# Nanobody replacements against an archaeal AsnC/Lrp ligand binding domain

The target was an archaeal transcription regulator AsnC/Lrp ligand binding domain-containing protein.

Target sequence: MVNAYSLVSTEPGETSKVYKKIGELKGVKSVEAVAGPYDLIARIEVDSLEKLTRTLFANIRGISGVTNTTTLIVIEIK

Starting nanobody, numbered sequentially along the chain: QVQLVESGGGLVQAGDSLRLSCAASGLTFSTAVMGWFRQAPGREREFVASIYENRGYIYGTDSVKGRFAISRDNAKNTMYLQMNSLKPEDTAVYYCAALAPTGPGILTDYWGQGTQVTVSS

Every structure and outcome here was computed by prediction, and no binding was measured.

## Charged positions in CDR2 and CDR3

Step 1 made the CDR2 replacement R55→Y in the starting design, where the arginine formed a salt bridge with target E50. Predicted affinity turned out far lower, and the starting design remained the current lead. The tyrosine kept no lasting contact with the target, suggesting that the charge pair had mattered.

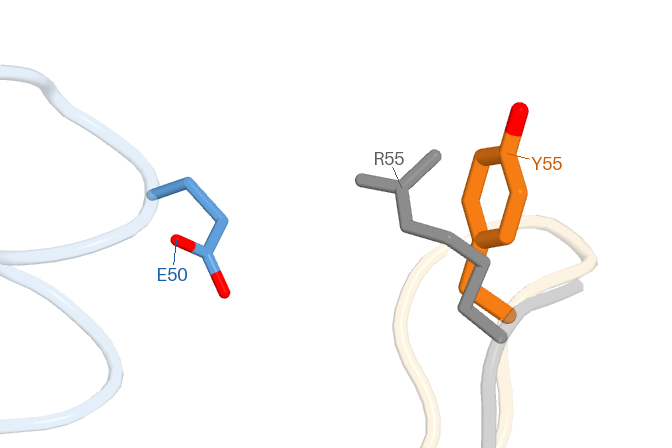
Binder R55→Y beside target E50, with the old side chain in gray, the new one in orange and target residues in blue. Throughout, dashed lines are the polar contacts of just the one model drawn; the discussion ignores those that don't recur across predictions.

Step 2 tried D109→N in CDR3. The aspartate formed a salt bridge with target R61, lay against N68 and made several hydrogen bonds with T69. With this replacement, the current lead was expected to be by far the better binder. The variant could not be placed reliably on the target. Asparagine has nearly the same shape, so the missing negative charge was the likely cause.

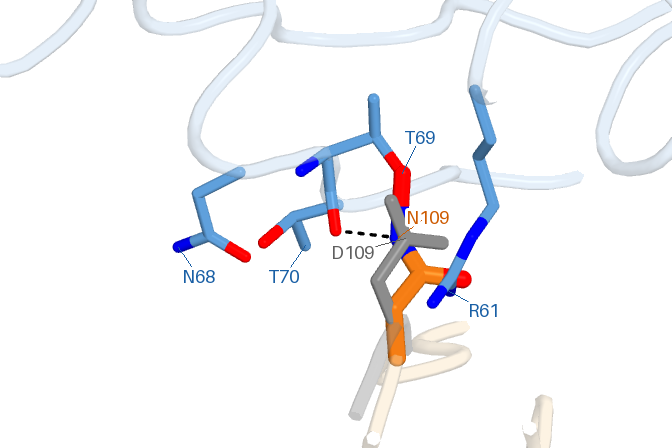
Binder D109→N with target R61, N68, T69 and T70.

## The helical face around target L49 and F57

Step 3 introduced P101→W in CDR3, where the proline had no consistent contact with the target. According to the prediction, the variant bound better, and it became the current lead. The tryptophan rested against target L49 and I73, while binder L107 lost its own contact with I73. The broad ring probably helped by covering hydrophobic surface that proline could not reach.

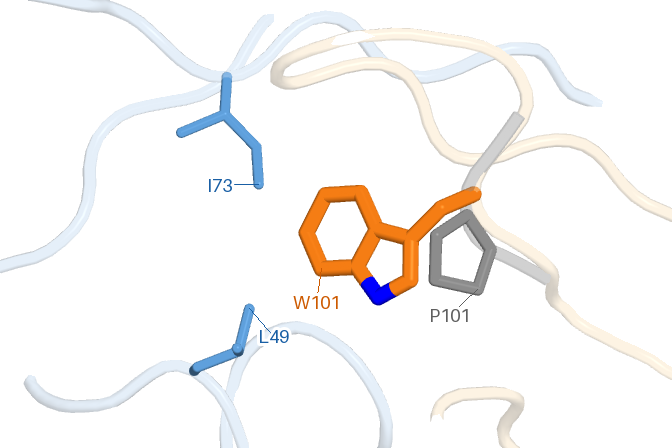
Binder P101→W with target L49 and I73.

Step 4 tested S50→D in CDR2, at a serine that touched target F57. Computed affinity came out about the same, and the serine was kept. The aspartate still touched F57 and added a salt bridge to target R54. The cost of stripping water from a charge beside an aromatic ring may have cancelled that gain.

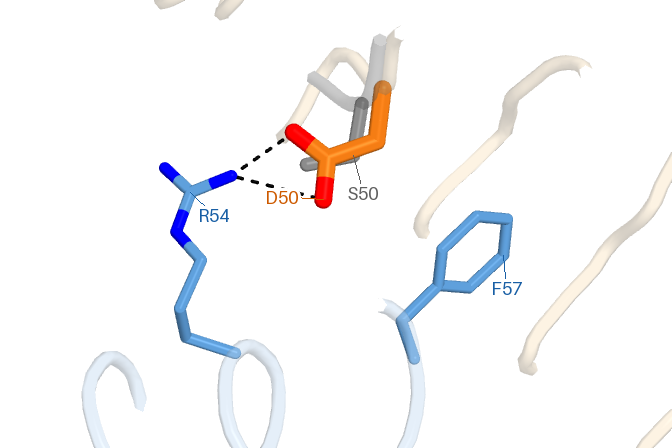
Binder S50→D with target R54 and F57.

Step 5 made G35→W in CDR1, where the glycine only grazed target F57. The current lead was predicted to outperform this variant by a wide margin. No dependable binding arrangement emerged. The absence of a side chain at this position probably left room for F57, which a tryptophan would crowd.

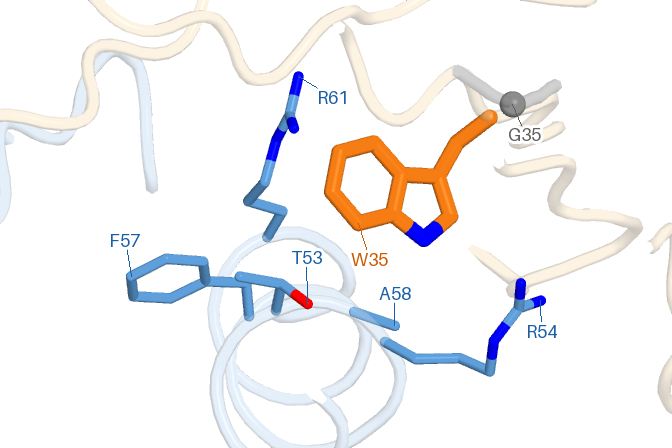
Binder G35→W with target T53, R54, F57, A58 and R61.

Step 6 tried W101→L, replacing the ring that lay against target L49 and I73. The prediction had this variant binding far worse than the current lead. Leucine, like the original proline, held no stable target contact, and binder Y52 also lost touch with target E50. Hydrophobic character alone seemed insufficient without tryptophan's reach and flat surface.

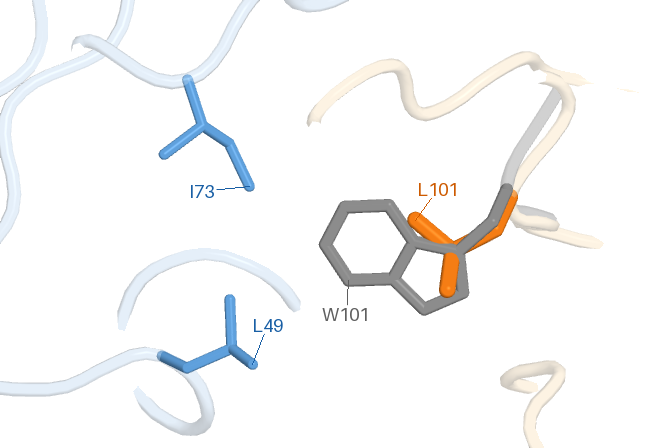
Binder W101→L with target L49 and I73.

Step 7 introduced A97→L in CDR3, where the alanine sat against target F57. Modelled affinity fell sharply. The leucine touched both F57 and target R61, but the backbones of binder A98 and Y110 lost their hydrogen bonds to R61, and binder Y52 left target E50. The larger side chain apparently disturbed a closely fitted site.

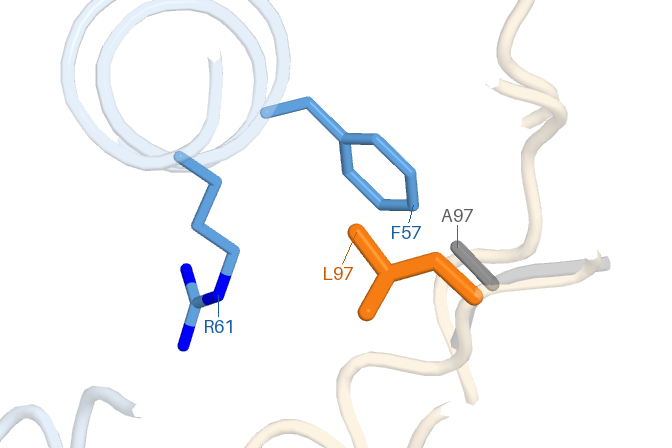
Binder A97→L with target F57 and R61.

## CDR3 along the target strand and R61

Step 8 tested D109→Q, removing the aspartate that paired with target R61 and contacted N68 and T69. The current lead was expected to remain much the stronger binder. As with asparagine, the position of the nanobody on the target became uncertain. Neither the shorter nor the longer amide could stand in, which again pointed to the charge.

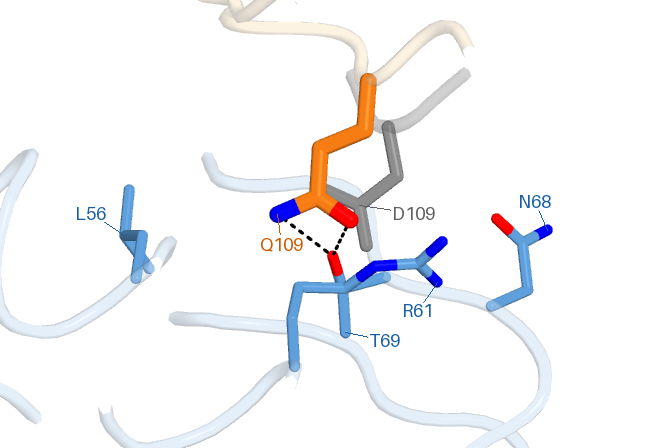
Binder D109→Q with target L56, R61, N68 and T69.

Step 9 made L107→H. In the current lead, this leucine's only persistent contact was a backbone hydrogen bond with target T71. According to the prediction, the variant bound far worse. It yielded no trustworthy complex. Histidine can make the same backbone bond, so the trouble probably came from a polar ring near hydrophobic target residues such as L56 and I73.

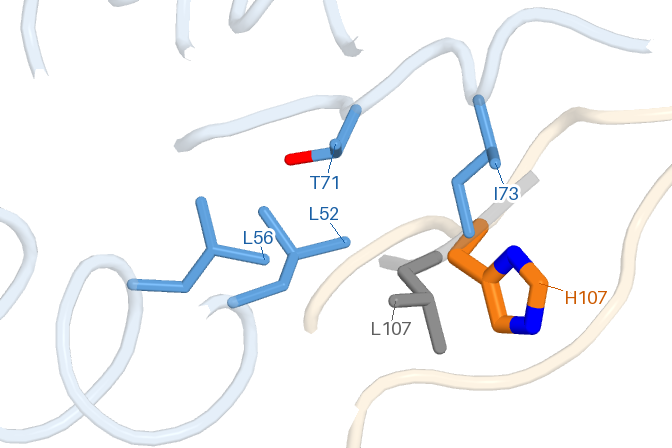
Binder L107→H with target L52, L56, T71 and I73.

Step 10 tried I106→M, at an isoleucine that leaned on target L72. Predicted affinity was essentially unchanged, and the current lead stood. Methionine preserved the L72 contact and also reached target T70. A flexible hydrophobic chain seemed acceptable here, though the added contact brought no evident benefit.

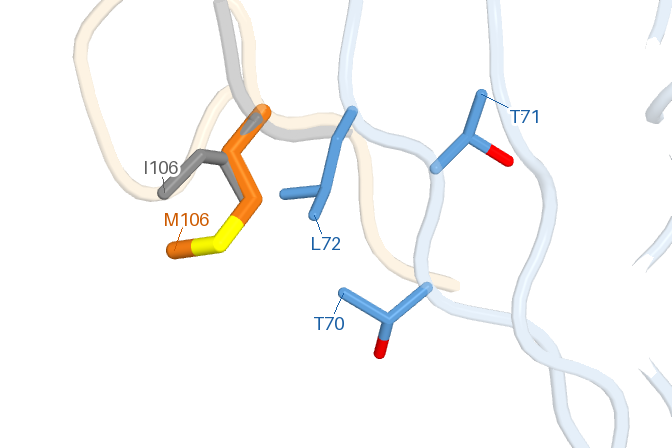
Binder I106→M with target T70, T71 and L72.

Step 11 introduced L107→Y at the leucine whose backbone paired with target T71. In the model, the current lead was the better binder by a large margin. The tyrosine retained the backbone bond and added contacts with target T53, L56 and I73, so the contacts did not explain the decline. A bulky ring with a hydroxyl group may have fitted this hydrophobic spot less comfortably than leucine.

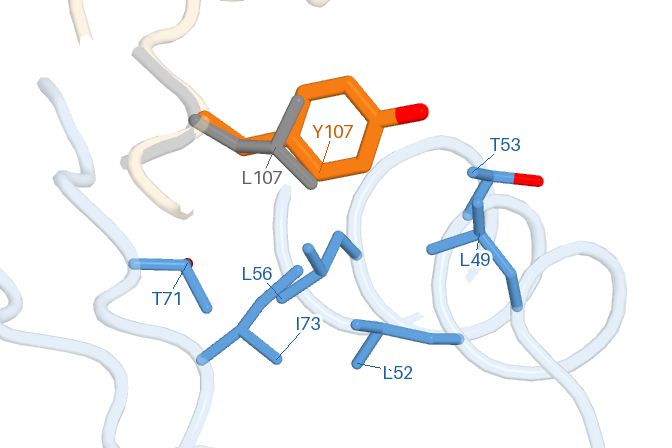
Binder L107→Y with target L49, L52, T53, L56, T71 and I73.

Step 12 tested L107→R, again at the backbone partner of target T71. The variant was predicted to bind much more weakly than the current lead. It did not settle into a credible complex. A long, charged side chain would probably be costly to bury among the nearby nonpolar target residues.

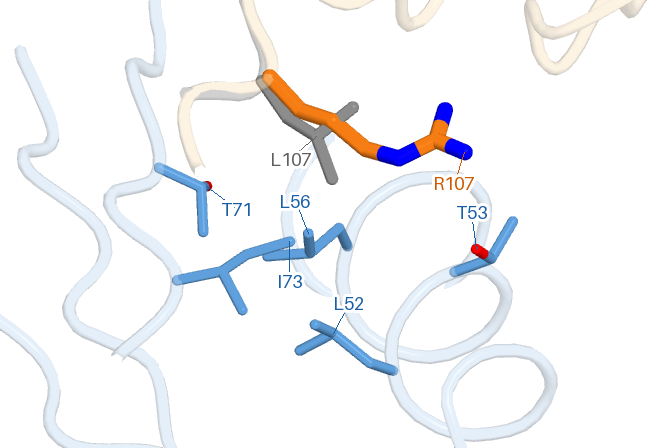
Binder L107→R with target L52, T53, L56, T71 and I73.

Step 13 made A98→D, at an alanine whose backbone hydrogen bonded to target R61. Computed affinity turned out far lower. The prediction gave no reliable placement, leaving the cause uncertain. Although an acid near an arginine can be favorable, this one may have disturbed the base of CDR3, which held the backbone in position for R61.

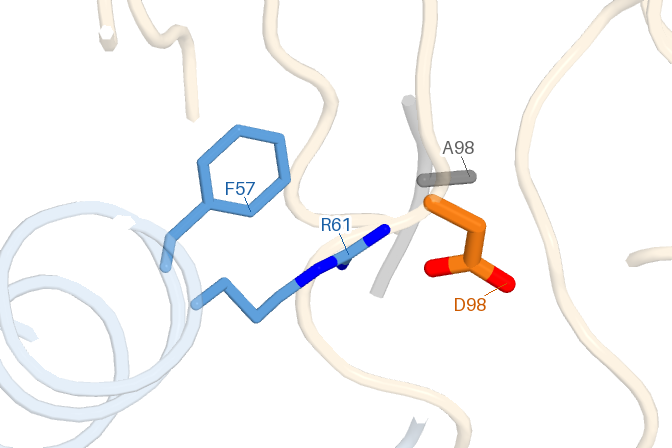
Binder A98→D, with the variant laid onto the earlier design's pose, beside target F57 and R61.

Step 14 tried Y110→R, where the tyrosine also bonded to target R61 through its backbone. The variant was expected to roughly match the current lead, and it was not carried forward. Arginine maintained the same bond. The side chain probably mattered little because the main chain made the contact.

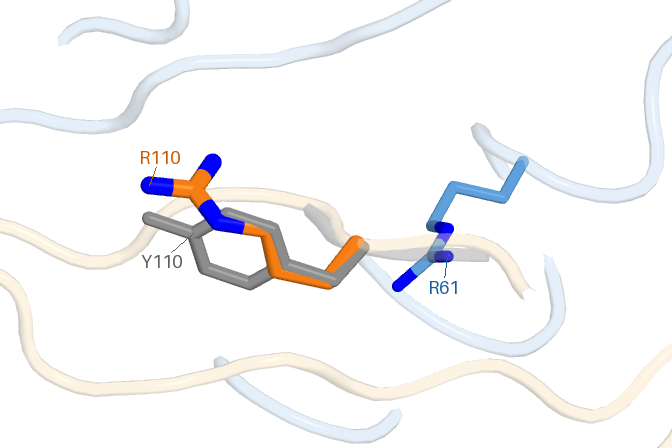
Binder Y110→R with target R61.

Step 15 introduced L107→N at the leucine paired with the backbone of target T71. According to the prediction, binding was far worse than for the current lead. The docking arrangement was again uncertain. Asparagine is close to leucine in size, so bulk alone was unlikely to explain the results here. All four alternatives had brought polar groups to a site that seemed to prefer an aliphatic chain.

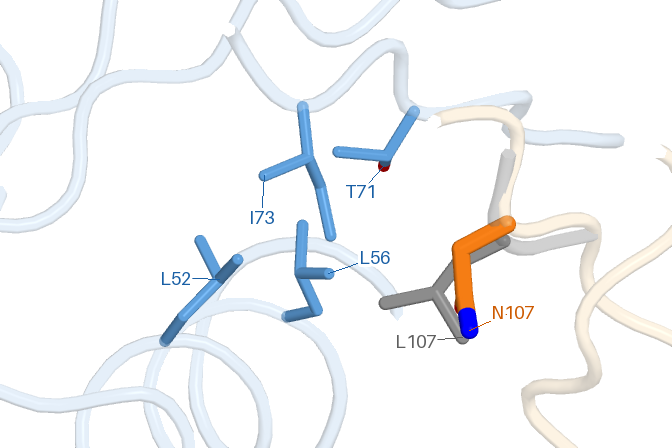
Binder L107→N with target L52, L56, T71 and I73.

Step 16 tested I106→L, replacing the isoleucine that rested on target L72. Predicted affinity was lower, though less drastically than in the preceding step. Leucine touched target T70 and L72 just as methionine had, so the contacts did not account for the difference. Isoleucine's branching may have suited the extended backbone, with flexible methionine adapting more easily than leucine.

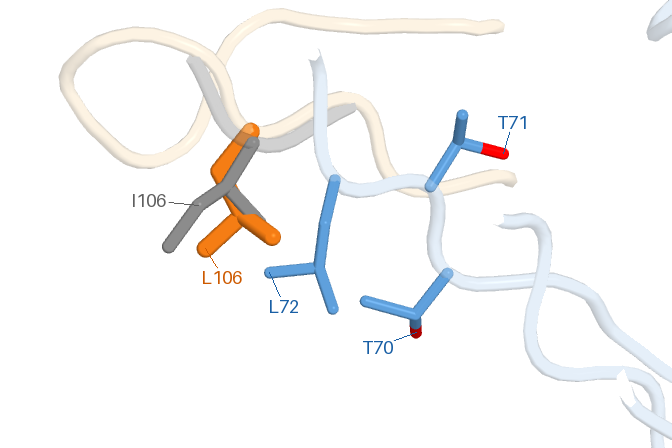
Binder I106→L with target T70, T71 and L72.

## The helix carrying target E50, R54 and F57

Step 17 made G56→V in CDR2, where the glycine had no sustained target contact. The variant was predicted to outperform the current lead and took its place. The valine lay against target E50, binder Y52 shifted from E50 to target T53, and binder I58 gained a contact with target R54. The backbone of binder R45 also formed a hydrogen bond to target S64. Valine may have filled a gap and stiffened CDR2, seating it better along the helix.

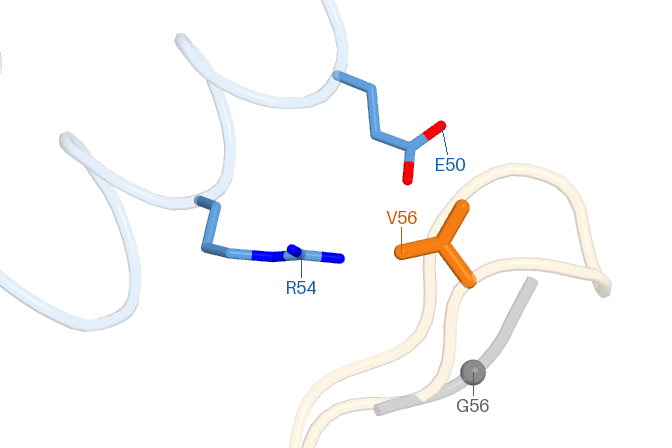
Binder G56→V with target E50 and R54.

Step 18 tried A97→Q in the new current lead, at the alanine touching target F57. The prediction had the variant binding far worse, so alanine stayed. Glutamine contacted target F57 and R61, and binder L107 regained target I73. However, binder A98 lost its hydrogen bond to R61, and binder R45 lost those to target I63 and S64. Polar glutamine and nonpolar leucine had both disrupted the bonding around R61, suggesting that size was the problem.

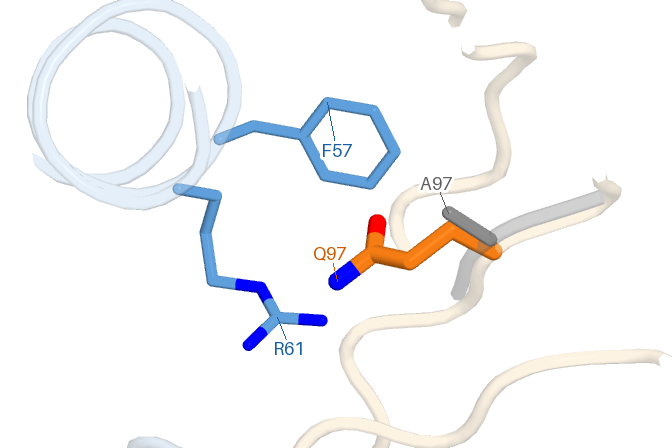
Binder A97→Q with target F57 and R61.

## What the target wants from a binder

The best design overall came from step 17 and carried P101→W and G56→V. It was predicted to bind far better than the starting nanobody, with a confidently modelled interface.

Final nanobody sequence: QVQLVESGGGLVQAGDSLRLSCAASGLTFSTAVMGWFRQAPGREREFVASIYENRVYIYGTDSVKGRFAISRDNAKNTMYLQMNSLKPEDTAVYYCAALAWTGPGILTDYWGQGTQVTVSS

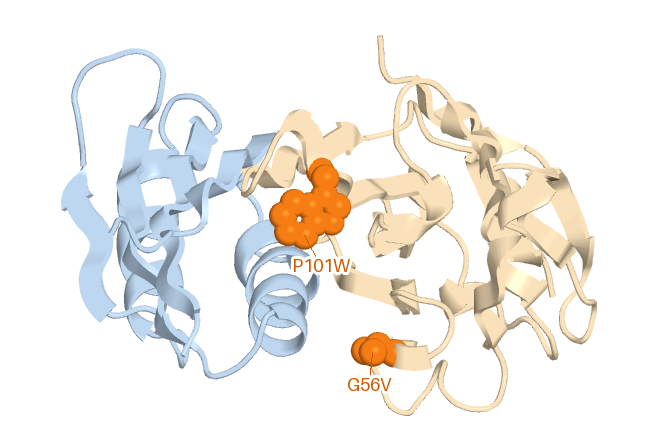
The whole final complex, with the target in pale blue, the binder in pale orange and the side chains that differ from the start as orange spheres.

The predictions favored a snug hydrophobic cradle for target F57, formed by binder V33, F37, F47, S50, A97 and L99, with glycine at binder position 35 and alanine at 97 leaving room. They also favored an aspartate at 109 to pair with target R61, and an alanine at 98, whose backbone bonded to the same arginine. Binder position 110 tolerated a very different side chain. Framework residues E44, R45 and W111 added hydrogen bonds to the target from R61 to T67, though they were never varied.

Along the target strand, the backbones of binder G105, L107 and D109 paired with target I73, T71 and T69. Leucine was preferred at 107, and isoleucine or methionine at 106. At the edges, the predictions favored a large aromatic ring at binder position 101 over target L49 and I73, and a compact valine at 56 beside target E50. Arginine at 55 was preferred to tyrosine, although its salt bridge was not among the final design's steady contacts.

The changes the predictions argued against were added bulk at binder positions 35 and 97, an acid at 98, a neutral amide at 109, leucine at 101 or 106, and polar or aromatic side chains at 107. New contacts alone did not ensure stronger predicted binding, and both gains came from positions that had previously made no lasting contact with the target.